Scientist: The target is the endoribonuclease YbeY from Bdellovibrionales: MEVLIVNESKHAAPRKFIQTWMQLVVTELKRKKVLKAEQARRELTLVFLDKKPAQKINMEFRGKNYATDVLSFDSMDPGSLGELVLCPEVLKRQSKEHGLTYQQELGYMLLHGVLHLLGYDHETSEAEALEMFGIQDAAFEVLLKKVSAK

The starting minibinder is: MTEEEKKEYEEMVKDLEEAIKEAEETGELIEVKIYPITHGKDLKGKERKHGHASIRFLSAEKLKKILKYLKELYEKGFDENGNELYVTVNKR

In silico complex, binder last:
């Protein structure tokens, strides 16, 4: 999976971590047969925004009073998996709340966002939400061990 | 539940019903903005809230599943776990 990073935030994007983490995500999701080989060849776009630009996009959604962790955009282009929009300021705050490092929180959100772009969701039923979170949490546990072992 | 929350819910239901009809009549996907807010758990079993906004292109079949789930959440009062769902189907 080719990862294109568009950093329009004031914060540096951890490009080496992102590349390593996304390789691990692709390998694990292929092993679990969640990610197909043709999807693994698609491009993923990551956009990093500061808080104000991210809030402007959120204002177009009902429920805009909640801070969103990640925004995902489906693509009709067969060469693209889609786009994830992330906010470093939100990730830093949430990492402290969750007892994770910044990179671990970013890794969690990348994994969650990829599952969304693969068609998993938590808007159609409780059963489908449990399936998504089950896959996500099992994968995250494996990937944390692989990253932490180094 | 406030009068404003009830009005917003009724608008979402109406918008989804119209989108479903359009998708069935045209055979085309409908662009929607979806914002589910779901309580889950982290690796330590602690509550973790997932609020993820997305723009999707959806079939009539998927829109029907979303509408059904929206009605279920409303009847539970956005349930005891605080799960919520917001949908915007703009324009005609």
């Amino acid at each position: 999976m080719e990862v294109l990073i568009v950093n329009e935030s004031k914060h540096a994007a951890p490009r080496k971590f992102i590349q390593t983490w996304m390789q691990l995500v692709v390998t694990e999701l292929k092993r679990k047969k969640v990610l197909k080989a043709e999807q693994a060849r698609r491009e993923l776009t990551l956009v990093f925004l500061d808080k104000k630009p991210a809030q402007k996009i959120n204002m177009e959604f009902r429920g805009k009073n909640y801070a969103t962790d990640v925004l995902s955009f489906d693509s009709m282009d067969p060469g693209s998996l889609g786009e994830l929009v992330l906010c470093p300021e939100v990730l830093k705050r949430q990492s402290k709340e969750h007892g994770l490092t910044y990179q671990q929180e970013l890794g969690y959100m990348l994994l969650h966002g990829v599952l969304h772009l693969l068609g998993y969701d938590h808007e159609t039923s409780e059963a489908e939400a449990l399936e998504m979170f089950g896959i996500q949490d099992a994968a995250f546990e494996v990937l944390l061990k692989k990253v932490s072992a180094k | 539940m406030t009068e404003e929350e009830k009005k917003e819910y009724e608008e979402m239901v109406k918008d989804l019903e119209e989108a479903i009809k359009e998708a069935e009549e045209t055979g085309e996907l409908i662009e929607v903005k979806i914002y589910p807010i779901t309580h889950g758990k982290d690796l330590k079993g602690k509550e973790r809230k997932h609020g993820h906004a997305s723009i999707r292109f959806l079939s009539a079949e998927k829109l029907k599943k979303i509408l059904k789930y929206l009605k279920e959440l409303y009847e539970k009062g956005f349930d005891e776990n605080g799960n919520e769902l917001y949908v915007t189907v703009n324009k005609r």

Colleague: All structures and binding outcomes here come from computational prediction, not from experiment.

Scientist: What do the binder mutations M12D and I37Y do?

Colleague: Computed binding goes down. In helix 1, D12 replaces methionine's packing against target R62 with a salt bridge, but binder E11 and D15 lose theirs, perhaps because the acids compete for that arginine. Y37, in strand 1, gains contact with target Y66, yet the pair still falls short.

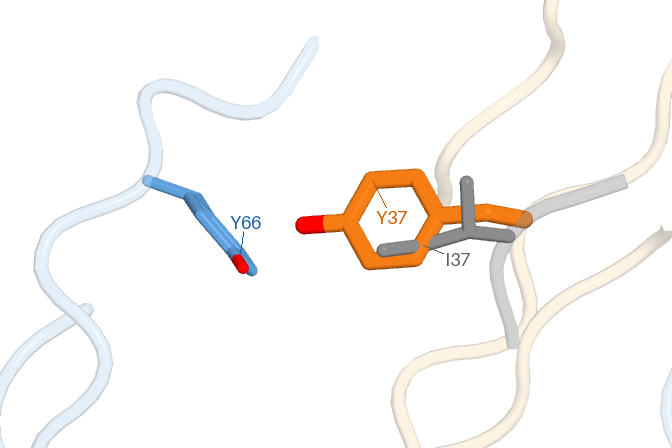
Binder mutation I37Y beside target Y66, with the old side chain gray, the new one orange and target residues blue. Each close-up shows one of several predicted models, with close polar atoms joined by dashes; the text follows the consensus of the predictions, so the two can differ.

Scientist: And E8L with L85K?

Colleague: That mutant is predicted to bind far more weakly. E8 only grazes target R62, while L85, in strand 3, rests against target E123. The mutant cannot be placed reliably on the target, so its contacts offer no explanation.

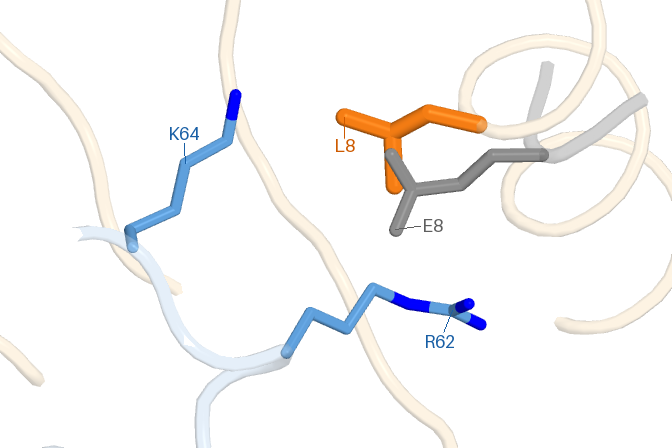
Binder mutation E8L with target R62 and K64.

Scientist: What about M12D with Y86E?

Colleague: It underperforms in silico. E86 gives up tyrosine's packing against target R62 for a salt bridge to target K64. D12 again pairs with R62 while binder E11 and D15 let go, suggesting that another acid here merely displaces existing partners.

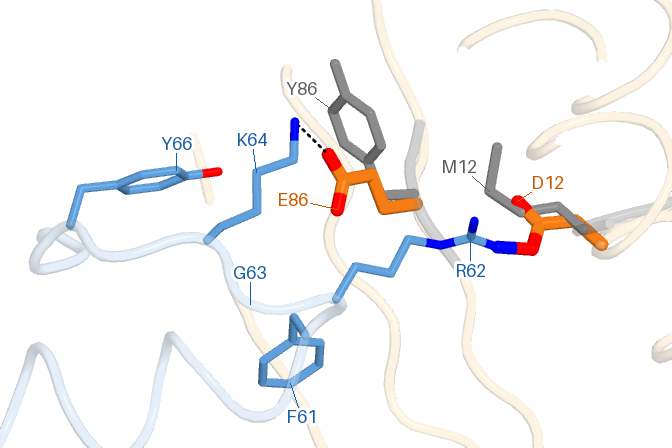
Binder mutations Y86E and M12D with target F61, R62, G63, K64 and Y66.

Scientist: How do F57L and Y86I fare?

Colleague: They are predicted to be damaging. In strand 2, the smaller L57 keeps contact with target M76 but loses D74. I86 touches target F61 and Y66 as well as R62, but binder K33 loses its salt bridge to target E60. Either mutation could be responsible.

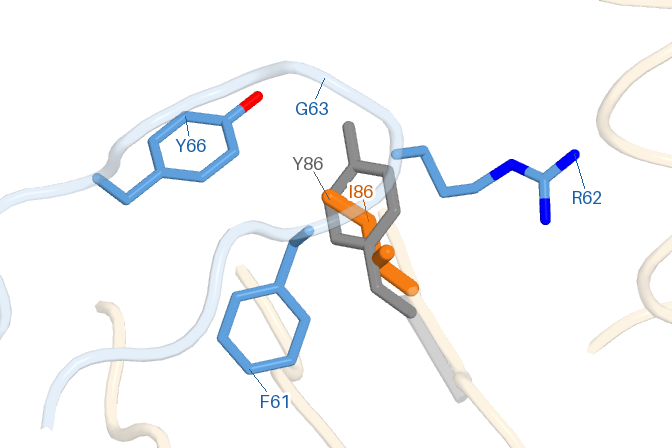
Binder mutation Y86I with target F61, R62, G63 and Y66.

Scientist: Suppose the binder takes K65V and L85V?

Colleague: Computed binding drops sharply. Originally K65, in helix 2, lies against target T124, and L85 against target E123. With both shortened, no dependable bound arrangement emerges, leaving the cause unclear.

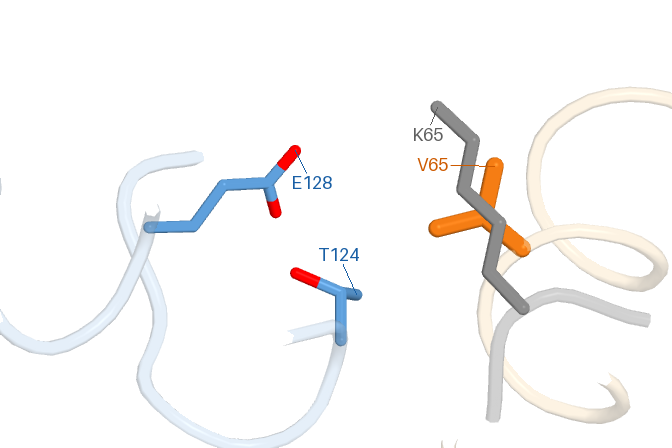
Binder mutation K65V with target T124 and E128.

Scientist: What happens with P36S and I55V?

Colleague: The mutant is predicted to bind more tightly and becomes the current lead. In strand 1, proline packs against target H122 and E123, whereas serine's hydroxyl can hydrogen-bond to E123, and does. V55 keeps strand 2's backbone pairing with target S72 and D74, still touches F73 and adds F61. Binder F57 also gains a backbone hydrogen bond to D74. Either mutation, or both, may account for the gain.

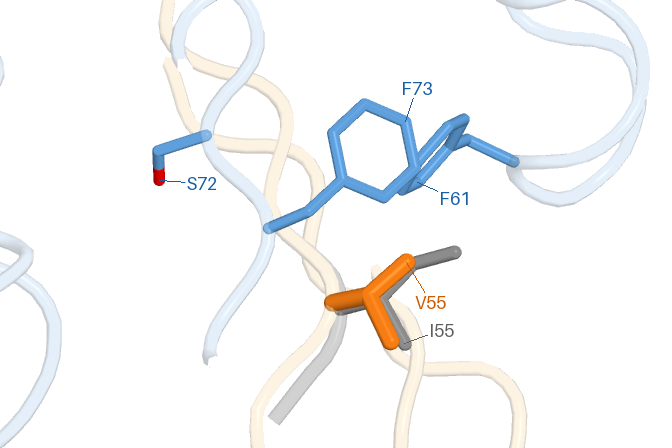
Binder mutation I55V with target F61, S72 and F73.

Scientist: Starting from that lead, what about T38P and S54I?

Colleague: Predicted binding is much weaker. P38 still touches target H122 and F133 but, lacking a hydroxyl, loses threonine's hydrogen bond to H122. The bulkier I54, in strand 2, reaches target H116 as well as S72, and binder S36 switches from target E123 to H122.

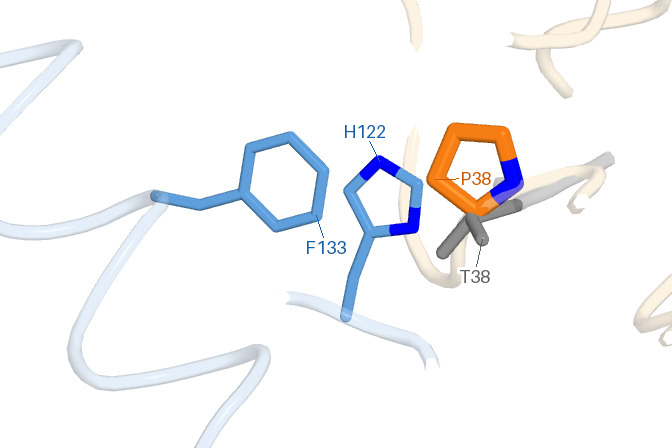
Binder mutation T38P with target H122 and F133.

Scientist: And K46F with S54T?

Colleague: It underperforms the current lead in silico. K46 hardly reaches target E97, and F46 finds no lasting partner. T54 adds hydrogen bonds to target S72, but binder S36 again leaves target E123, and F57 loses its backbone bond to target D74.

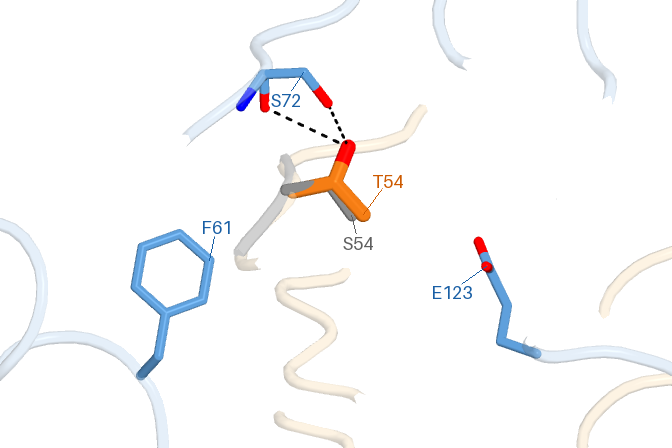
Binder mutation S54T with target F61, S72 and E123.

Scientist: What if S54T comes with L85I?

Colleague: Computed binding falls. I85 touches target E123 as leucine does, and T54 hydrogen-bonds to target S72. Once more binder S36 loses E123, so a branched side chain at 54 may disturb the neighbouring strand's fit.

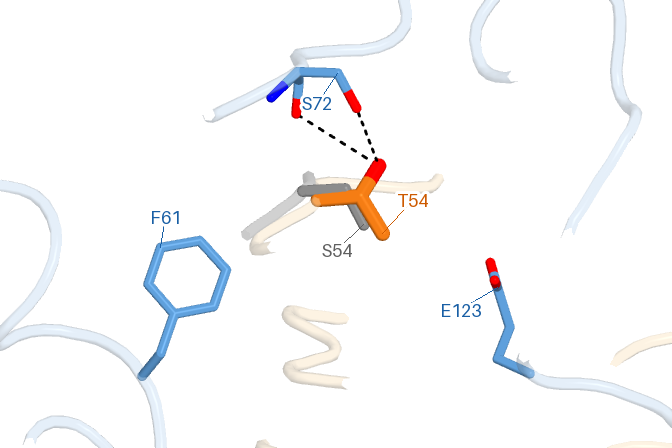
Binder mutation S54T with target F61, S72 and E123.

Scientist: How about E11I and E84R?

Colleague: They are predicted to be tolerated, with binding about unchanged, so the current lead stays. I11 cannot form glutamate's salt bridge to target R62, and R84 loses a marginal contact with target Y66. Binder V87's backbone bond to R62 also goes. Other binder residues around that arginine may compensate.

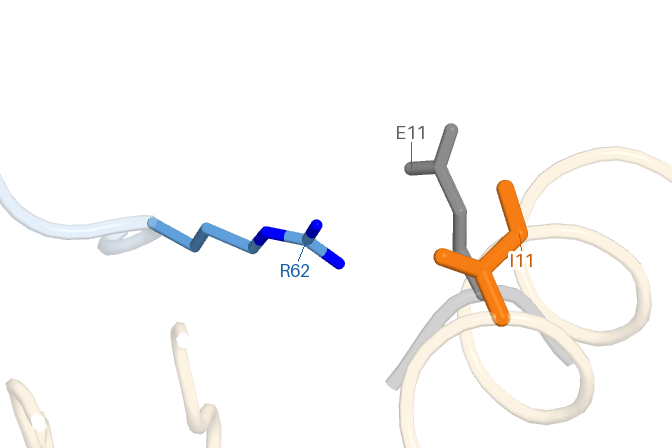
Binder mutation E11I with target R62.

Scientist: What do K65S and V87G do?

Colleague: This mutant is predicted to bind more weakly. S65 still touches target T124 but has no charge to maintain lysine's salt bridge with target E128. G87 loses the backbone bond to target R62, possibly because glycine loosens strand 3, and binder M12 loses contact with R62 too.

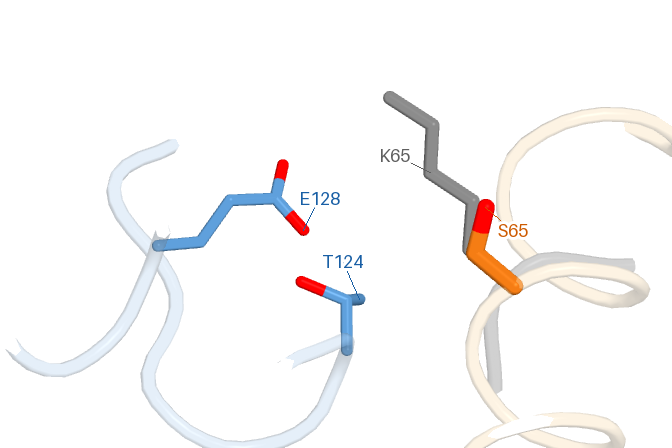
Binder mutation K65S with target T124 and E128.

Scientist: And G40R with G51P?

Colleague: It outperforms the current lead in silico and takes its place. Where glycine has no stable contact, R40 extends from strand 1 to form a salt bridge with target D137, hydrogen-bond to Y108 and lie against F133. That acidic, aromatic patch suits a long, positive side chain. P51 trades glycine's backbone hydrogen bonds with target D69 for packing, and may stiffen strand 2. Their separate contributions are unknown.

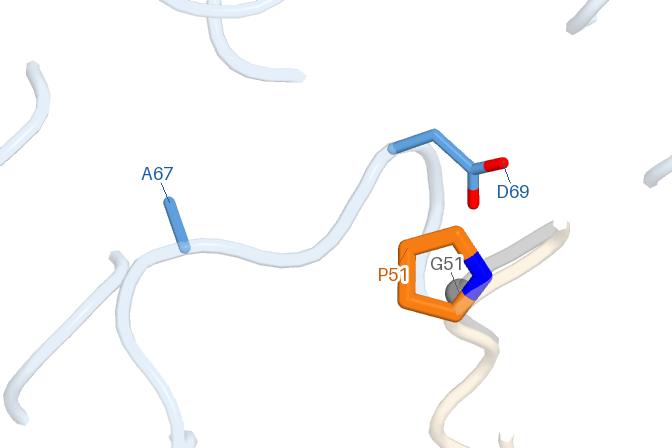
Binder mutation G51P with target A67 and D69.

Scientist: On that lead, what about T38H and L85H?

Colleague: The pair is predicted to be severely damaging. H38 stays against target H122 and F133 but, like proline, loses the hydrogen bond to H122. H85 still touches target E123, so the contacts say little about its share of the loss.

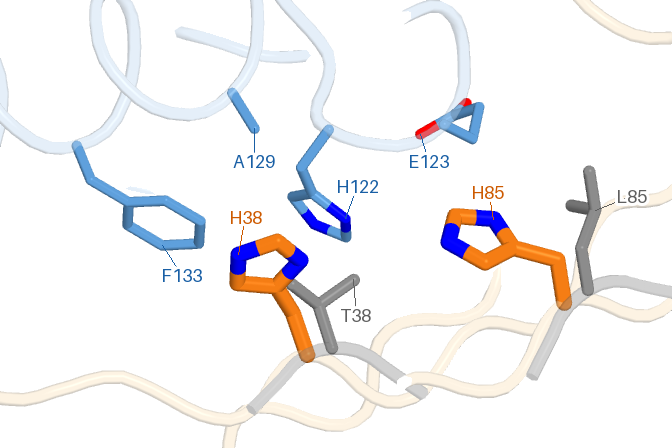
Binder mutations T38H and L85H with target H122, E123, A129 and F133.

Scientist: How does L43A with S54T compare?

Colleague: Computed binding goes down steeply. In the binder's loop, A43 keeps leucine's backbone bond and contact with target D137. S54 only brushes target F61 and S72; T54 hydrogen-bonds to S72, while binder S36 again loses target E123. These changes don't fully explain so large a drop.

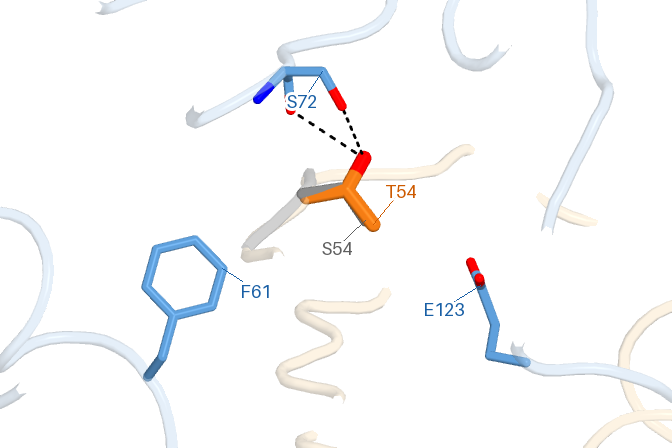
Binder mutation S54T with target F61, S72 and E123.

Scientist: And K46S with S54I?

Colleague: Weaker binding is predicted. In the current lead, K46 lies against target H98 and hydrogen-bonds to its backbone, while the short S46 loses both interactions. I54 presses against target S72 and H116, and binder S36 parts from target E123, as in every mutant that enlarges residue 54.

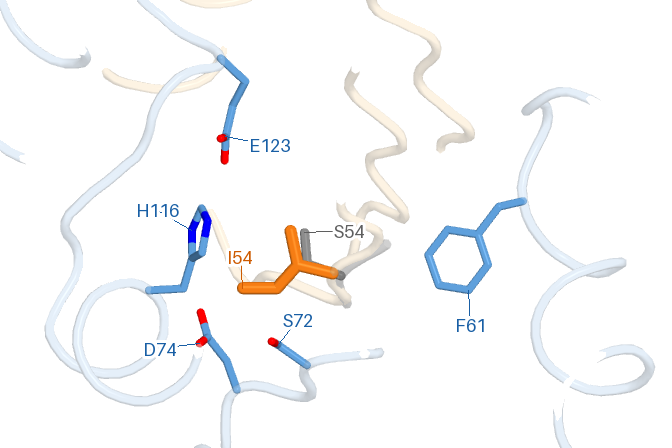
Binder mutation S54I with target F61, S72, D74, H116 and E123.

Scientist: Which design comes out best overall?

Colleague: The one carrying P36S, I55V, G40R and G51P, which is predicted to bind far more tightly than the start, with a confidently modelled interface: MTEEEKKEYEEMVKDLEEAIKEAEETGELIEVKIYSITHRKDLKGKERKHPHASVRFLSAEKLKKILKYLKELYEKGFDENGNELYVTVNKR

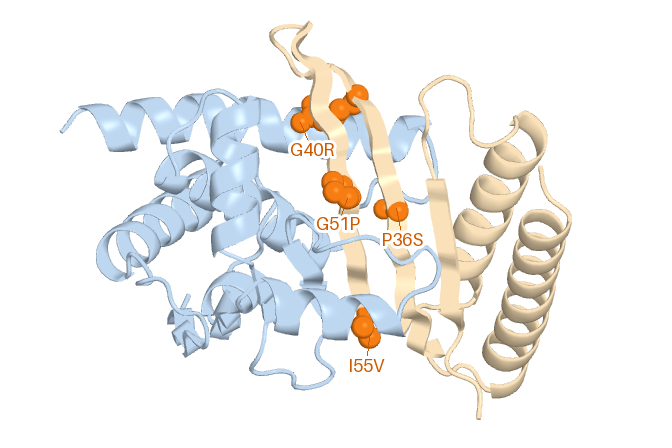
The final complex, with the target pale blue, the binder pale orange and side chains that differ from the start as orange spheres.

Scientist: So what does this target want from a binder?

Colleague: The predictions favor a strand that pairs with target S72 and D74, with binder A53, V55 and F57 presenting nonpolar side chains to target F61, F73 and M76, and proline accommodated at 51. On the neighbouring strand, they favor small hydroxyl residues at 36 and 38 for target E123 and H122, and arginine at 40 for target D137, Y108 and F133. Helix 1 offers acids to target R62, while lysines at 46 and 65 reach target H98 and E128.

They disfavor an extra acid at binder 12, anything larger than serine at 54, and replacing T38 or L85. Mutations always come in pairs here, so these preferences are inferences. A new contact, they suggest, is worth little if it costs established ones nearby.